The site on this target, a stress responsive A/B barrel domain protein from Acidithrix, posed a mixed chemical problem. A loop rich in glycine and hydrophobic residues lay alongside helical stretches bearing both acidic and basic side chains, so a binder had to accommodate exposed backbone, nonpolar surface and charges of either sign. All structures and changes in binding described here came from computation, and none was measured.

Target sequence: MLRHMVIFKFKEDTDPKAIDLLADELSKFYTGYVGFTKAIRGKDLKLRQGNGDLGICVDFESEQEFRAYADDKDHLELIKNYVAPIIESRAAVQIEI

Starting antibody Fv: VH: QVQLQESGPGLVAPSQSLSITCTVSGFSLTDYKVNWVRQPPGKGLEWLGMINHEGITYYNSALKSRLSISKDNSKSQVFLKMNSLHTDDTARYYCARSYFLAMAYWGQGTTLTVSS VL: DIVLTQSPASLSASVGETVTITCRASGNEEVNVAWYQQKQGKSPQLLVYSTDKLADGVPSRFSGSGSGTQYSLKINSLQPEDFGSYYCQHGDKSSVTFGGGTKLEIK

Predicted structure:
């Protein structure tokens, strides 16, 4: 089983409405997507300095399911429309669990 | 222009196997997912399964022991095989291309009659 | 698997009326629905995807809404070409489910 984890940091003066819209579209995408076992996302709680702004964790049965997710046309459209305009940086890791 | 077209045997005896082909055009099977859906006469739609762009398959849990979906990307064809047919499998069988969680493009469907 | 329950199972209405068809999901999880129209003898046609997004070429008298476990398709100012069957649909982690359908008959 593979765990994909992503941390987004948004541009400093990003409109909070754009962040809320992204969160809504992510929820719609994962609610309708076939091909994962678990998806968790949430805004950072601001408990430590140096944190990102939004975290995503998605579990897959296999590396092949992750590859399908990573190059999914609908997923890429969501990134283009809602992530790309506001993103400052992205960190990601895939680990075996 | 996106098109999907189903072709199948029309009439099959009980206990035999069904093989239906979905031929697609206007898109690549390496980019898009294809679903199989059936509709018994006078009844609703029932999802059978899907093959994604990477070739991973997902099946209706009630039917998965009898179903097999595969594809040939180079021929633009998706295949549905169903074993151990019953008269209850009499239906129109559709293939449809996914868009997000939805199915935006459908074939015309092909009718299968299971009759002794 | 999530069960989608559509209501009503059948509905008669006059041209010009507004009708609402509902789709309820089993369990407590939020779902995301698509809506289809199927005219007699034809393939289904996508009306709404992602709960509230209108598919290309669909008249604006159609609209989708909902949240949680309850979702609706609304047809304003019913036209003669709107009679037929309507289905909701949801995808879940490993499967896709259709509602049982609603038959809309024009009086």
């Amino acid at each position: 089983m593979l765990r994909h984890m992503v941390i987004f940091k948004f541009k400093e003066d990003t409109d909070p409405k754009a962040i809320d819209l992204l969160a809504d579209e992510l929820s719609k995408f994962y609610t309708g997507y076939v091909g994962f076992t678990k998806a968790i996302r949430g805004k950072d709680l601001k408990l430590r300095q140096g944190n990102g702004d939004l975290g995503i964790c998605v579990d897959f049965e296999s590396e092949q399911e992750f590859r399908a997710y990573a190059d999914d046309k609908d997923h890429l459209e969501l990134i283009k429309n809602y992530v790309a305009p506001i993103i400052e940086s992205r960190a990601a890791v895939q680990i075996e669990i | 222009q996106v098109q999907l077209q189903e072709s199948g045997p029309g009439l099959v005896a009980p206990s035999q196997s069904l093989s239906i082909t979905c031929t697609v055009s206007g898109f690549s099977l390496t980019d898009y997912k294809v679903n199989w859906v059936r509709q018994p006469p006078g009844k609703g739609l029932e999802w059978l399964g899907m093959i994604n762009h990477e070739g991973i398959t997902y099946y209706n849990s009630a039917l998965k022991s009898r179903l097999s979906i595969s594809k040939d990307n180079s021929k633009s064809q998706v295949f549905l095989k169903m074993n151990s047919l019953h008269t209850d499998d009499t239906a129109r069988y559709y293939c449809a291309r996914s868009y997000f969680l939805a199915m935006a493009y459908w074939g015309q469907g092909t009718t299968l009659t299971v009759s002794s | 698997d999530i069960v989608l329950t559509q209501s009503p199972a059948s509905l008669s209405a006059s041209v010009g009326e507004t009708v609402t068809i509902t789709c309820r999901a089993s369990g407590n999880e939020e779902v995301n629905v698509a809506w289809y129209q199927q005219k007699q003898g034809k393939s289904p046609q996508l009306l709404v995807y992602s709960t509230d997004k209108l598919a290309d070429g669909v008249p604006s008298r159609f609209s989708g809404s909902g949240s949680g476990t309850q979702y609706s398709l609304k047809i304003n100012s019913l036209q003669p070409e709107d009679f037929g069957s309507y289905y909701c649909q949801h995808g879940d982690k490993s499967s896709v489910t259709f509602g049982g359908g609603t038959k809309l008959e024009i009086k």

Binder residues are marked HC (heavy chain) or LC (light chain) and numbered sequentially along each chain; unmarked residues belong to the target. Each trial was made on the best design so far, called the template, and compared with it.

In trial 1, HC p.Tyr58Pro appeared to compromise predicted binding severely. HC Tyr58, in CDR-H2, had rested against Val34 and Gly35 in the target loop and hydrogen-bonded to Glu65 on a helix. Proline kept only the Val34 contact, and the nearby hydrogen bond from HC His53 to Asp71 also disappeared. The short ring, which lacks a donor, probably could not bridge loop and helix. The template was retained.

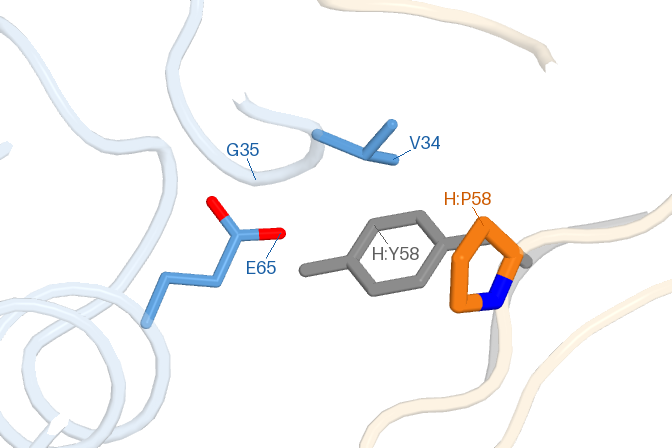
HC p.Tyr58Pro with target Val34, Gly35 and Glu65, showing the old side chain in gray, the new one in orange and target residues in blue. The close-ups each come from a single predicted structure, whose polar contacts are dashed; a bond that most other predictions lack is treated as absent in the text.

Trial 2 combined LC p.Asn32Ser with LC p.Asp92Tyr, and modelled target engagement improved. In CDR-L3, LC Asp92 had only grazed Tyr33 and Val34, whereas tyrosine lay against Tyr30, Thr31 and Phe36. Its neighbor LC Lys93 gained a main-chain hydrogen bond with Tyr33. In CDR-L1, serine stayed against Lys28 and Thr31 but gave up the asparagine's hydrogen bond to the Lys28 backbone. An aromatic ring plausibly suited this patch better than a carboxylate, although the trial could not separate the edits. Both entered the template.

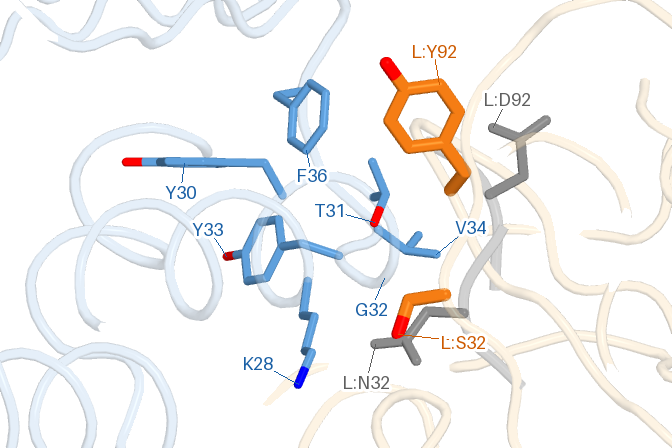
LC p.Asn32Ser and LC p.Asp92Tyr with target Lys28, Tyr30, Thr31 and Phe36.

The prediction for trial 3, HC p.Tyr99His with LC p.Lys93Met, was essentially no change. Histidine in CDR-H3 lost the tyrosine's hydrogen bond to Glu77. Methionine preserved the main-chain hydrogen bonds to Tyr33 and Gly35 and the contact with Phe36, and it also reached Thr37. Because those bonds used the backbone, the lysine's charge may have mattered little. Neither edit was kept.

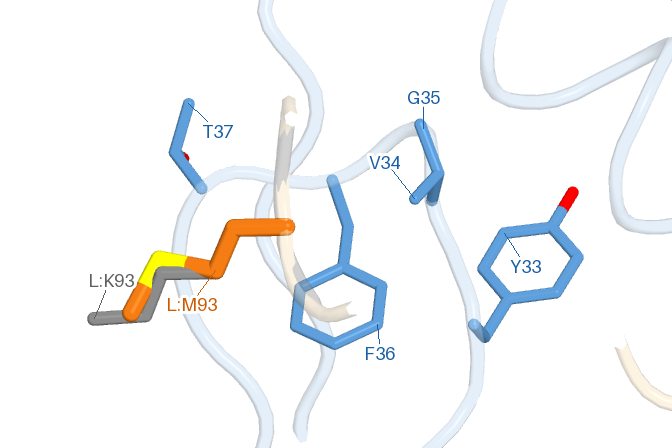
LC p.Lys93Met with target Tyr33, Gly35, Phe36 and Thr37.

Trial 4, LC p.Gly91Arg, gave a worse predicted binder. The glycine in CDR-L3 had only skimmed the stretch from Thr31 to Val34. Arginine lay against Gly32, Tyr33 and Val34 and hydrogen-bonded to the backbone of Tyr30 and Tyr33, but LC Tyr92 lost its contacts with Tyr30, Thr31 and Phe36. The new side chain apparently displaced a more useful neighbor, and it was discarded.

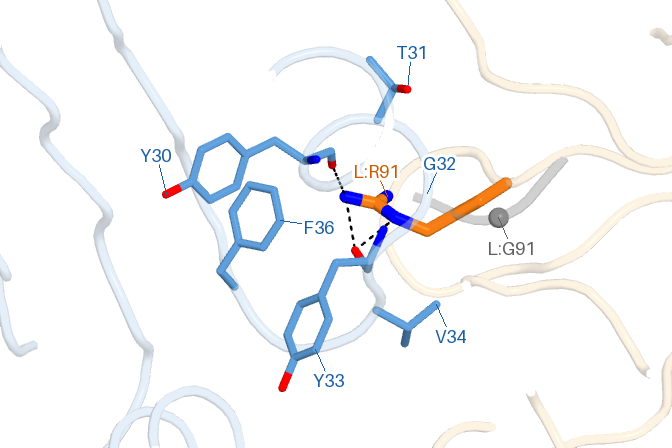
LC p.Gly91Arg with the target segment from Tyr30 to Val34, and Phe36.

In trial 5, LC p.Val31Met appeared to be neutral in the model. Valine and methionine alike made only glancing contact with Thr31, so the longer side chain seemed to find no further surface to cover from this CDR-L1 position. The template kept valine.

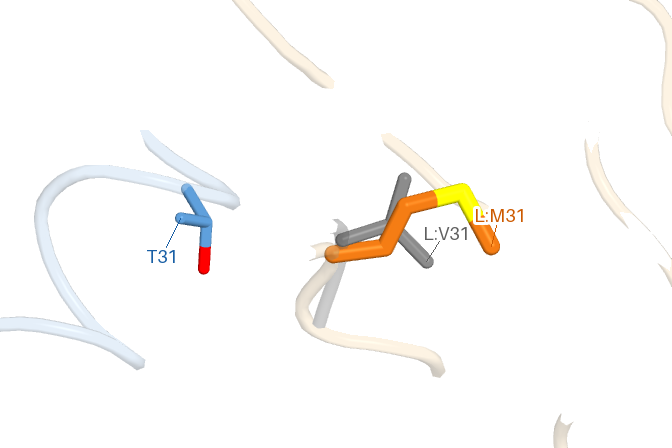
LC p.Val31Met with target Thr31.

With LC p.Val31Ile and LC p.Gly91Phe in trial 6, computed engagement was reduced. Isoleucine made firmer contact with Thr31, and phenylalanine settled against Gly32. However, LC Tyr92 lost Tyr30 and Phe36, and LC Lys93 lost its main-chain bond to Tyr33. The resemblance to trial 4 suggested that bulk at LC position 91 was responsible, though it was not isolated here. Both edits were dropped.

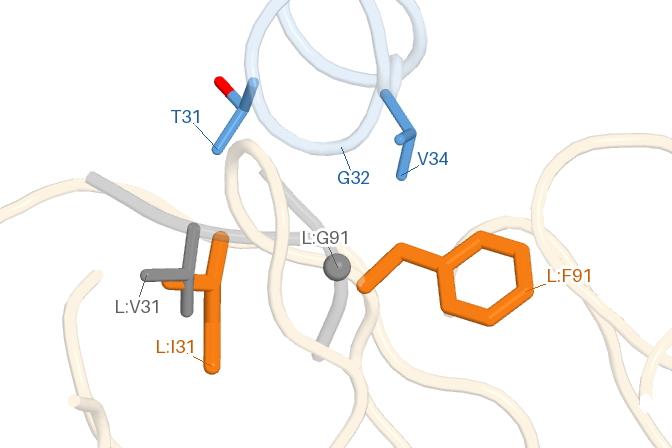
LC p.Val31Ile and LC p.Gly91Phe with target Thr31, Gly32 and Val34.

The binding prediction for trial 7, HC p.Glu54Ser, was a gain. The glutamate in CDR-H2 had leaned on Ala68 while holding its negative charge close to Asp71. Serine only brushed those residues. Relief of charge repulsion beside the acidic stretch of the target probably outweighed the lost packing, and the edit was carried forward.

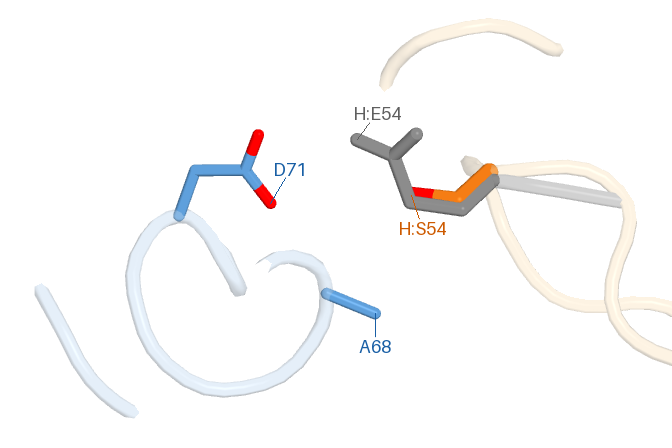
HC p.Glu54Ser with target Ala68 and Asp71.

Trial 8 paired HC p.Tyr99Glu with HC p.Phe100Trp and produced no clear change in predicted binding. HC Phe100 had contacted Asp74 and Glu77. Tryptophan reached Phe29 and Leu78 instead of Glu77, preserved the bond from its backbone to Asp74 and added another hydrogen bond to that residue. Glutamate lost the tyrosine's bond to Glu77 and placed a like charge near Asp74. A benefit and a penalty may have cancelled, and the template was unchanged.

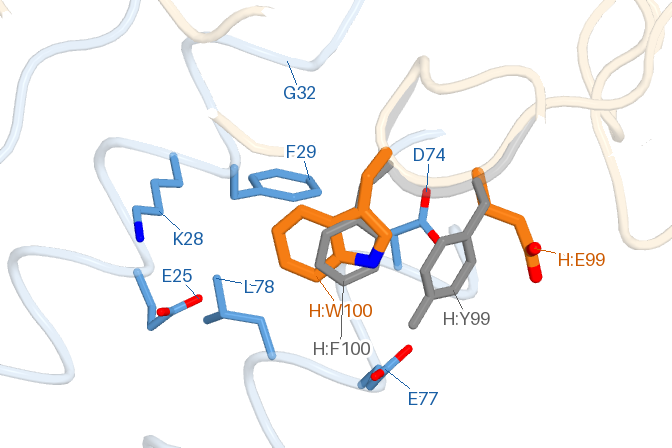
HC p.Tyr99Glu and HC p.Phe100Trp with target Phe29, Asp74, Glu77 and Leu78.

In trial 9, HC p.Asn52Thr appeared to leave predicted binding as it was. The asparagine in CDR-H2 had been marginally in touch with Ala68, and threonine made no persistent contact with the target. There was apparently little to lose, and the edit was not adopted.

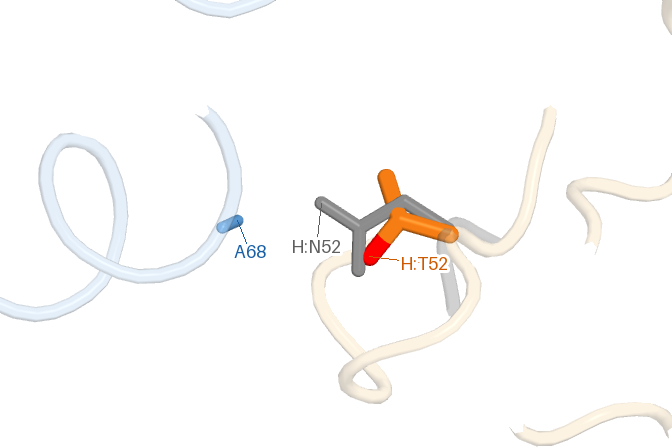
HC p.Asn52Thr with target Ala68.

For HC p.His53Arg with LC p.Lys53Tyr in trial 10, modelled engagement was sharply reduced. HC His53 had fitted against Ala68 and Asp72, hydrogen-bonding to Asp71 and the Ala68 backbone. Arginine instead contacted Lys73 and formed salt bridges with Asp72 and Asp74, while HC Lys33 lost its own bridge to Asp72 and HC Asp31 lost its packing against Lys73. In CDR-L2, tyrosine forfeited the lysine's salt bridge to Glu25 and found no stable replacement. The new ion pairs seemed not to compensate for the disrupted network, but either edit could have dominated. Neither was retained.

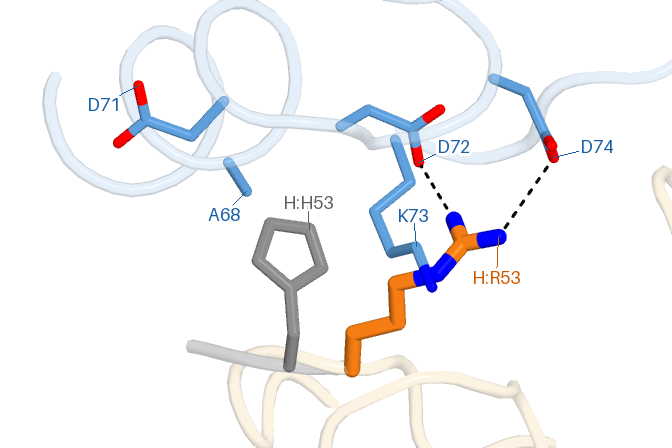
HC p.His53Arg with target Ala68, Asp71, Asp72, Lys73 and Asp74.

The computed result for trial 11, the reversion LC p.Ser32Asn, was no appreciable change. In the current template, serine shared a main-chain hydrogen bond with Thr31. Asparagine bonded to the Lys28 backbone instead, and both residues lay against Thr31. Their equivalence pointed to LC p.Asp92Tyr as the likely source of the gain in trial 2. Serine stayed.

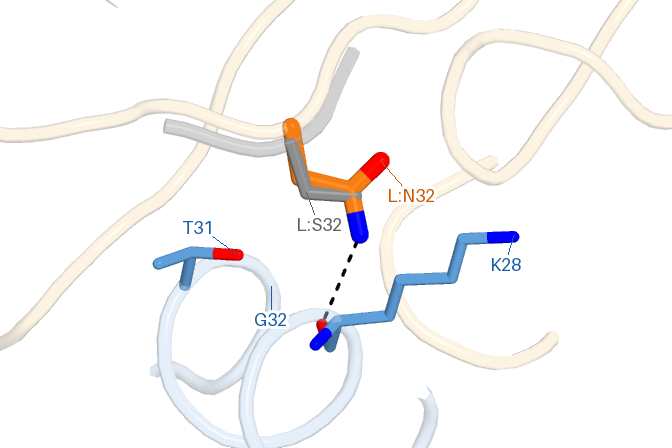
LC p.Ser32Asn with target Lys28, Thr31 and Gly32.

Trial 12, HC p.Tyr58Ser, gave a far worse predicted binder. The variant could not be placed reliably on the target, so its contacts could not be assessed. Serine retains a hydroxyl but presumably lacked the reach and ring surface with which tyrosine joined Val34 and Gly35 to Glu65. The edit was rejected.

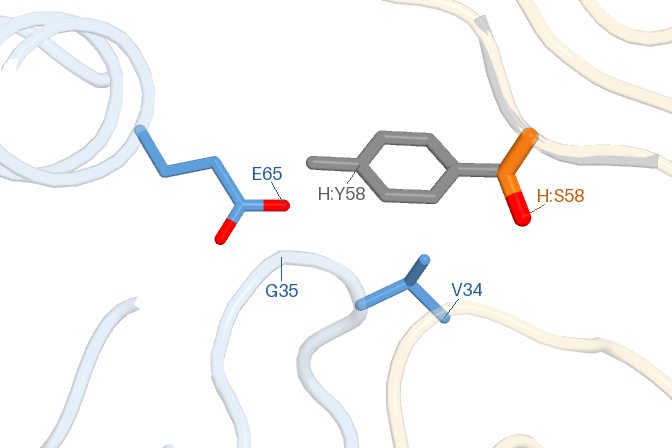
HC p.Tyr58Ser, laid onto the template's pose, with target Val34, Gly35 and Glu65.

In trial 13, HC p.Phe100Trp with LC p.Ser32Ile appeared to compromise predicted binding. Tryptophan again reached Phe29 and Leu78, but lacked the extra bond to Asp74 seen in trial 8. Isoleucine contacted Lys28 and Thr31 without the hydrogen bonding seen for serine or asparagine, and LC Lys93 lost contact with Phe36. Since tryptophan had been tolerated earlier, isoleucine was the likelier cause, although neither was tested alone. The template stood.

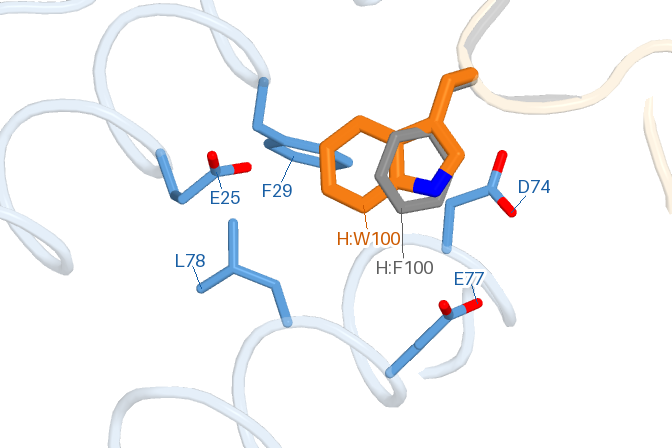
HC p.Phe100Trp with target Phe29, Asp74, Glu77 and Leu78.

With LC p.Val31Gly in trial 14, computed engagement was comparable to that of the template. Glycine, like valine, had little contact with Thr31, and LC Ser32 gained a hydrogen bond to that residue's backbone. Heavy-chain interactions with Lys73, Asp74 and Glu77 were lost, so the contacts did not fully explain the neutral result. The edit was set aside.

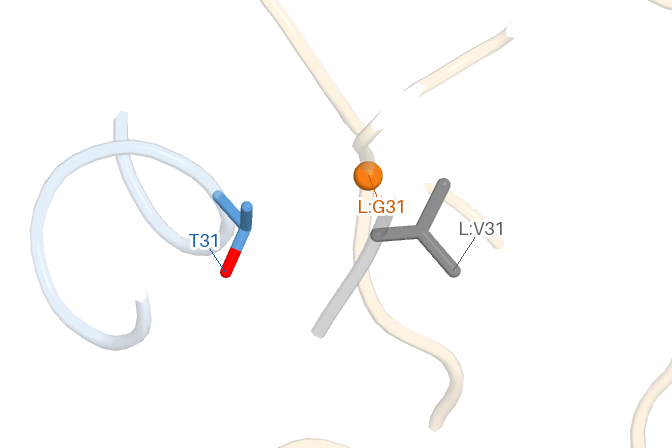
LC p.Val31Gly with target Thr31.

The modelled outcome of trial 15, HC p.Leu101Asn, was a gain in binding. The leucine in CDR-H3 had lain against Gly32, Tyr33 and Val34, whereas asparagine kept only Gly32. A polar amide may have been better suited to the exposed backbone of this loop, but no new hydrogen bond appeared and the contacts did not account for the improvement. The edit joined the template.

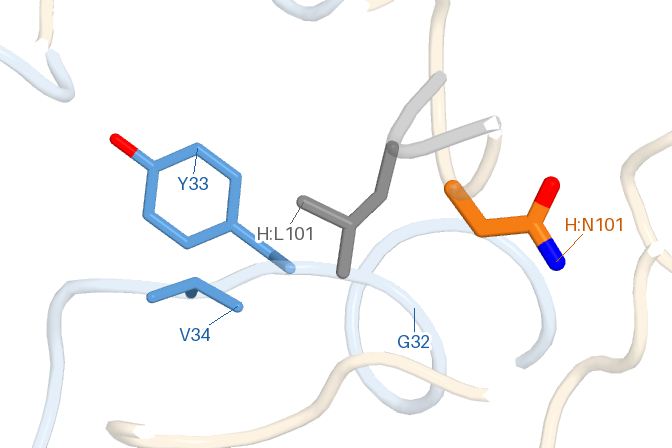
HC p.Leu101Asn with target Gly32, Tyr33 and Val34.

Trial 16, HC p.Tyr99Thr with LC p.Asp52Leu, yielded a worse predicted binder. HC Tyr99 now only grazed Asp74, as did threonine. In CDR-L2, leucine abolished the aspartate's salt bridge with Lys28, and LC Ser32 also lost contact with that lysine. Loss of the ion pair was the more plausible cause, though the edits were not separated. Both were discarded.

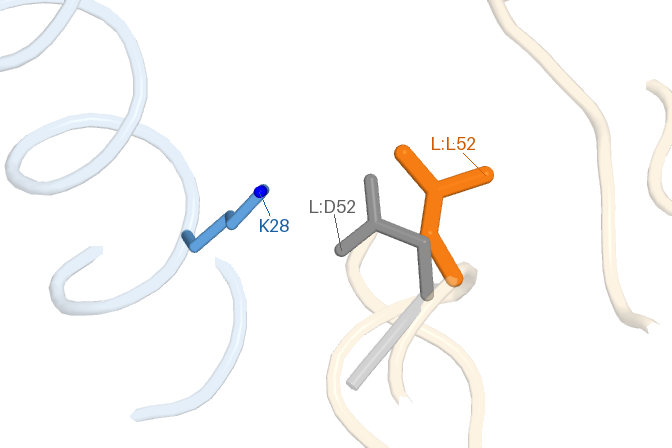
LC p.Asp52Leu with target Lys28.

In trial 17, HC p.Tyr58Met appeared to weaken binding in the model. Methionine held on to Val34 but lost both the Gly35 contact and the hydrogen bond to Glu65. The penalty was smaller than with proline or serine, perhaps because a long nonpolar side chain replaced part of the ring's surface. Tyrosine was retained.

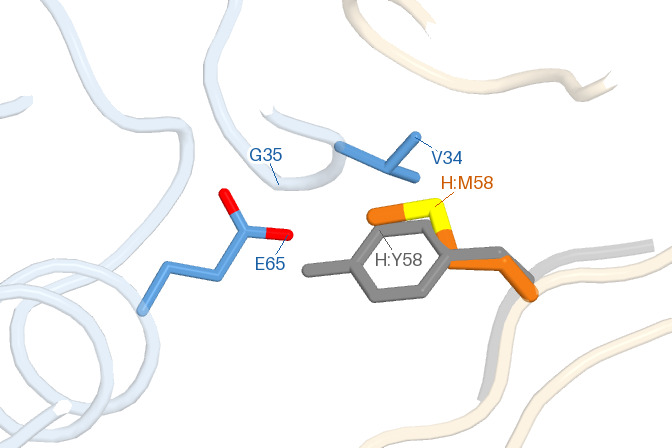
HC p.Tyr58Met with target Val34, Gly35 and Glu65.

The best design overall was the template from trial 15, carrying HC p.Glu54Ser, HC p.Leu101Asn, LC p.Asn32Ser and LC p.Asp92Tyr. It was predicted to bind far better than the starting antibody, and its interface was modelled with confidence.

Final sequence: VH: QVQLQESGPGLVAPSQSLSITCTVSGFSLTDYKVNWVRQPPGKGLEWLGMINHSGITYYNSALKSRLSISKDNSKSQVFLKMNSLHTDDTARYYCARSYFNAMAYWGQGTTLTVSS VL: DIVLTQSPASLSASVGETVTITCRASGNEEVSVAWYQQKQGKSPQLLVYSTDKLADGVPSRFSGSGSGTQYSLKINSLQPEDFGSYYCQHGYKSSVTFGGGTKLEIK

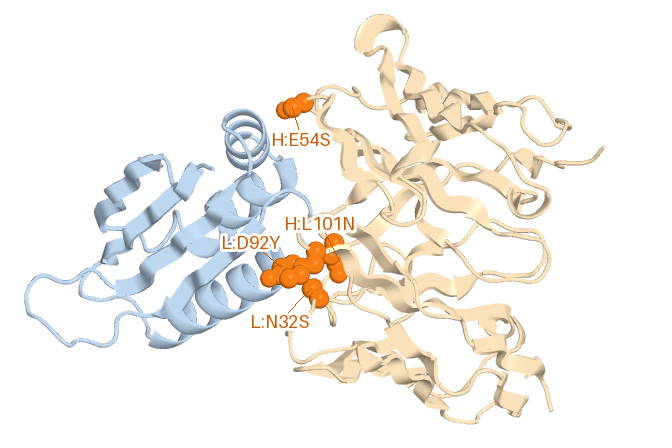
The final complex, with the target in pale blue, the binder in pale orange and the side chains that differ from the start as orange spheres.

The predictions favored a tyrosine on each side of the target loop: HC Tyr58 spanning Val34, Gly35 and Glu65, and LC Tyr92 against Tyr30, Thr31 and Phe36. They also favored glycine at LC position 91, apparently to leave room for the latter ring, a small uncharged residue at HC position 54 near Asp71, and asparagine over leucine at HC position 101. LC position 32 accepted serine or asparagine, LC position 93 seemed to bind largely through its backbone, and an aromatic residue at HC position 100 covered Phe29 and Asp74. LC position 31 and HC position 52 tolerated the changes tried.

On the less direct evidence of paired edits, the predictions supported keeping the hydrogen bonds of HC His53 and the salt bridges from LC Asp52 to Lys28, LC Lys53 to Glu25 and HC Lys33 to Asp72. They disfavored replacing HC Tyr58, adding bulk at LC position 91, placing a carboxylate beside Asp71, and gaining new contacts at the expense of a neighbor's established ones.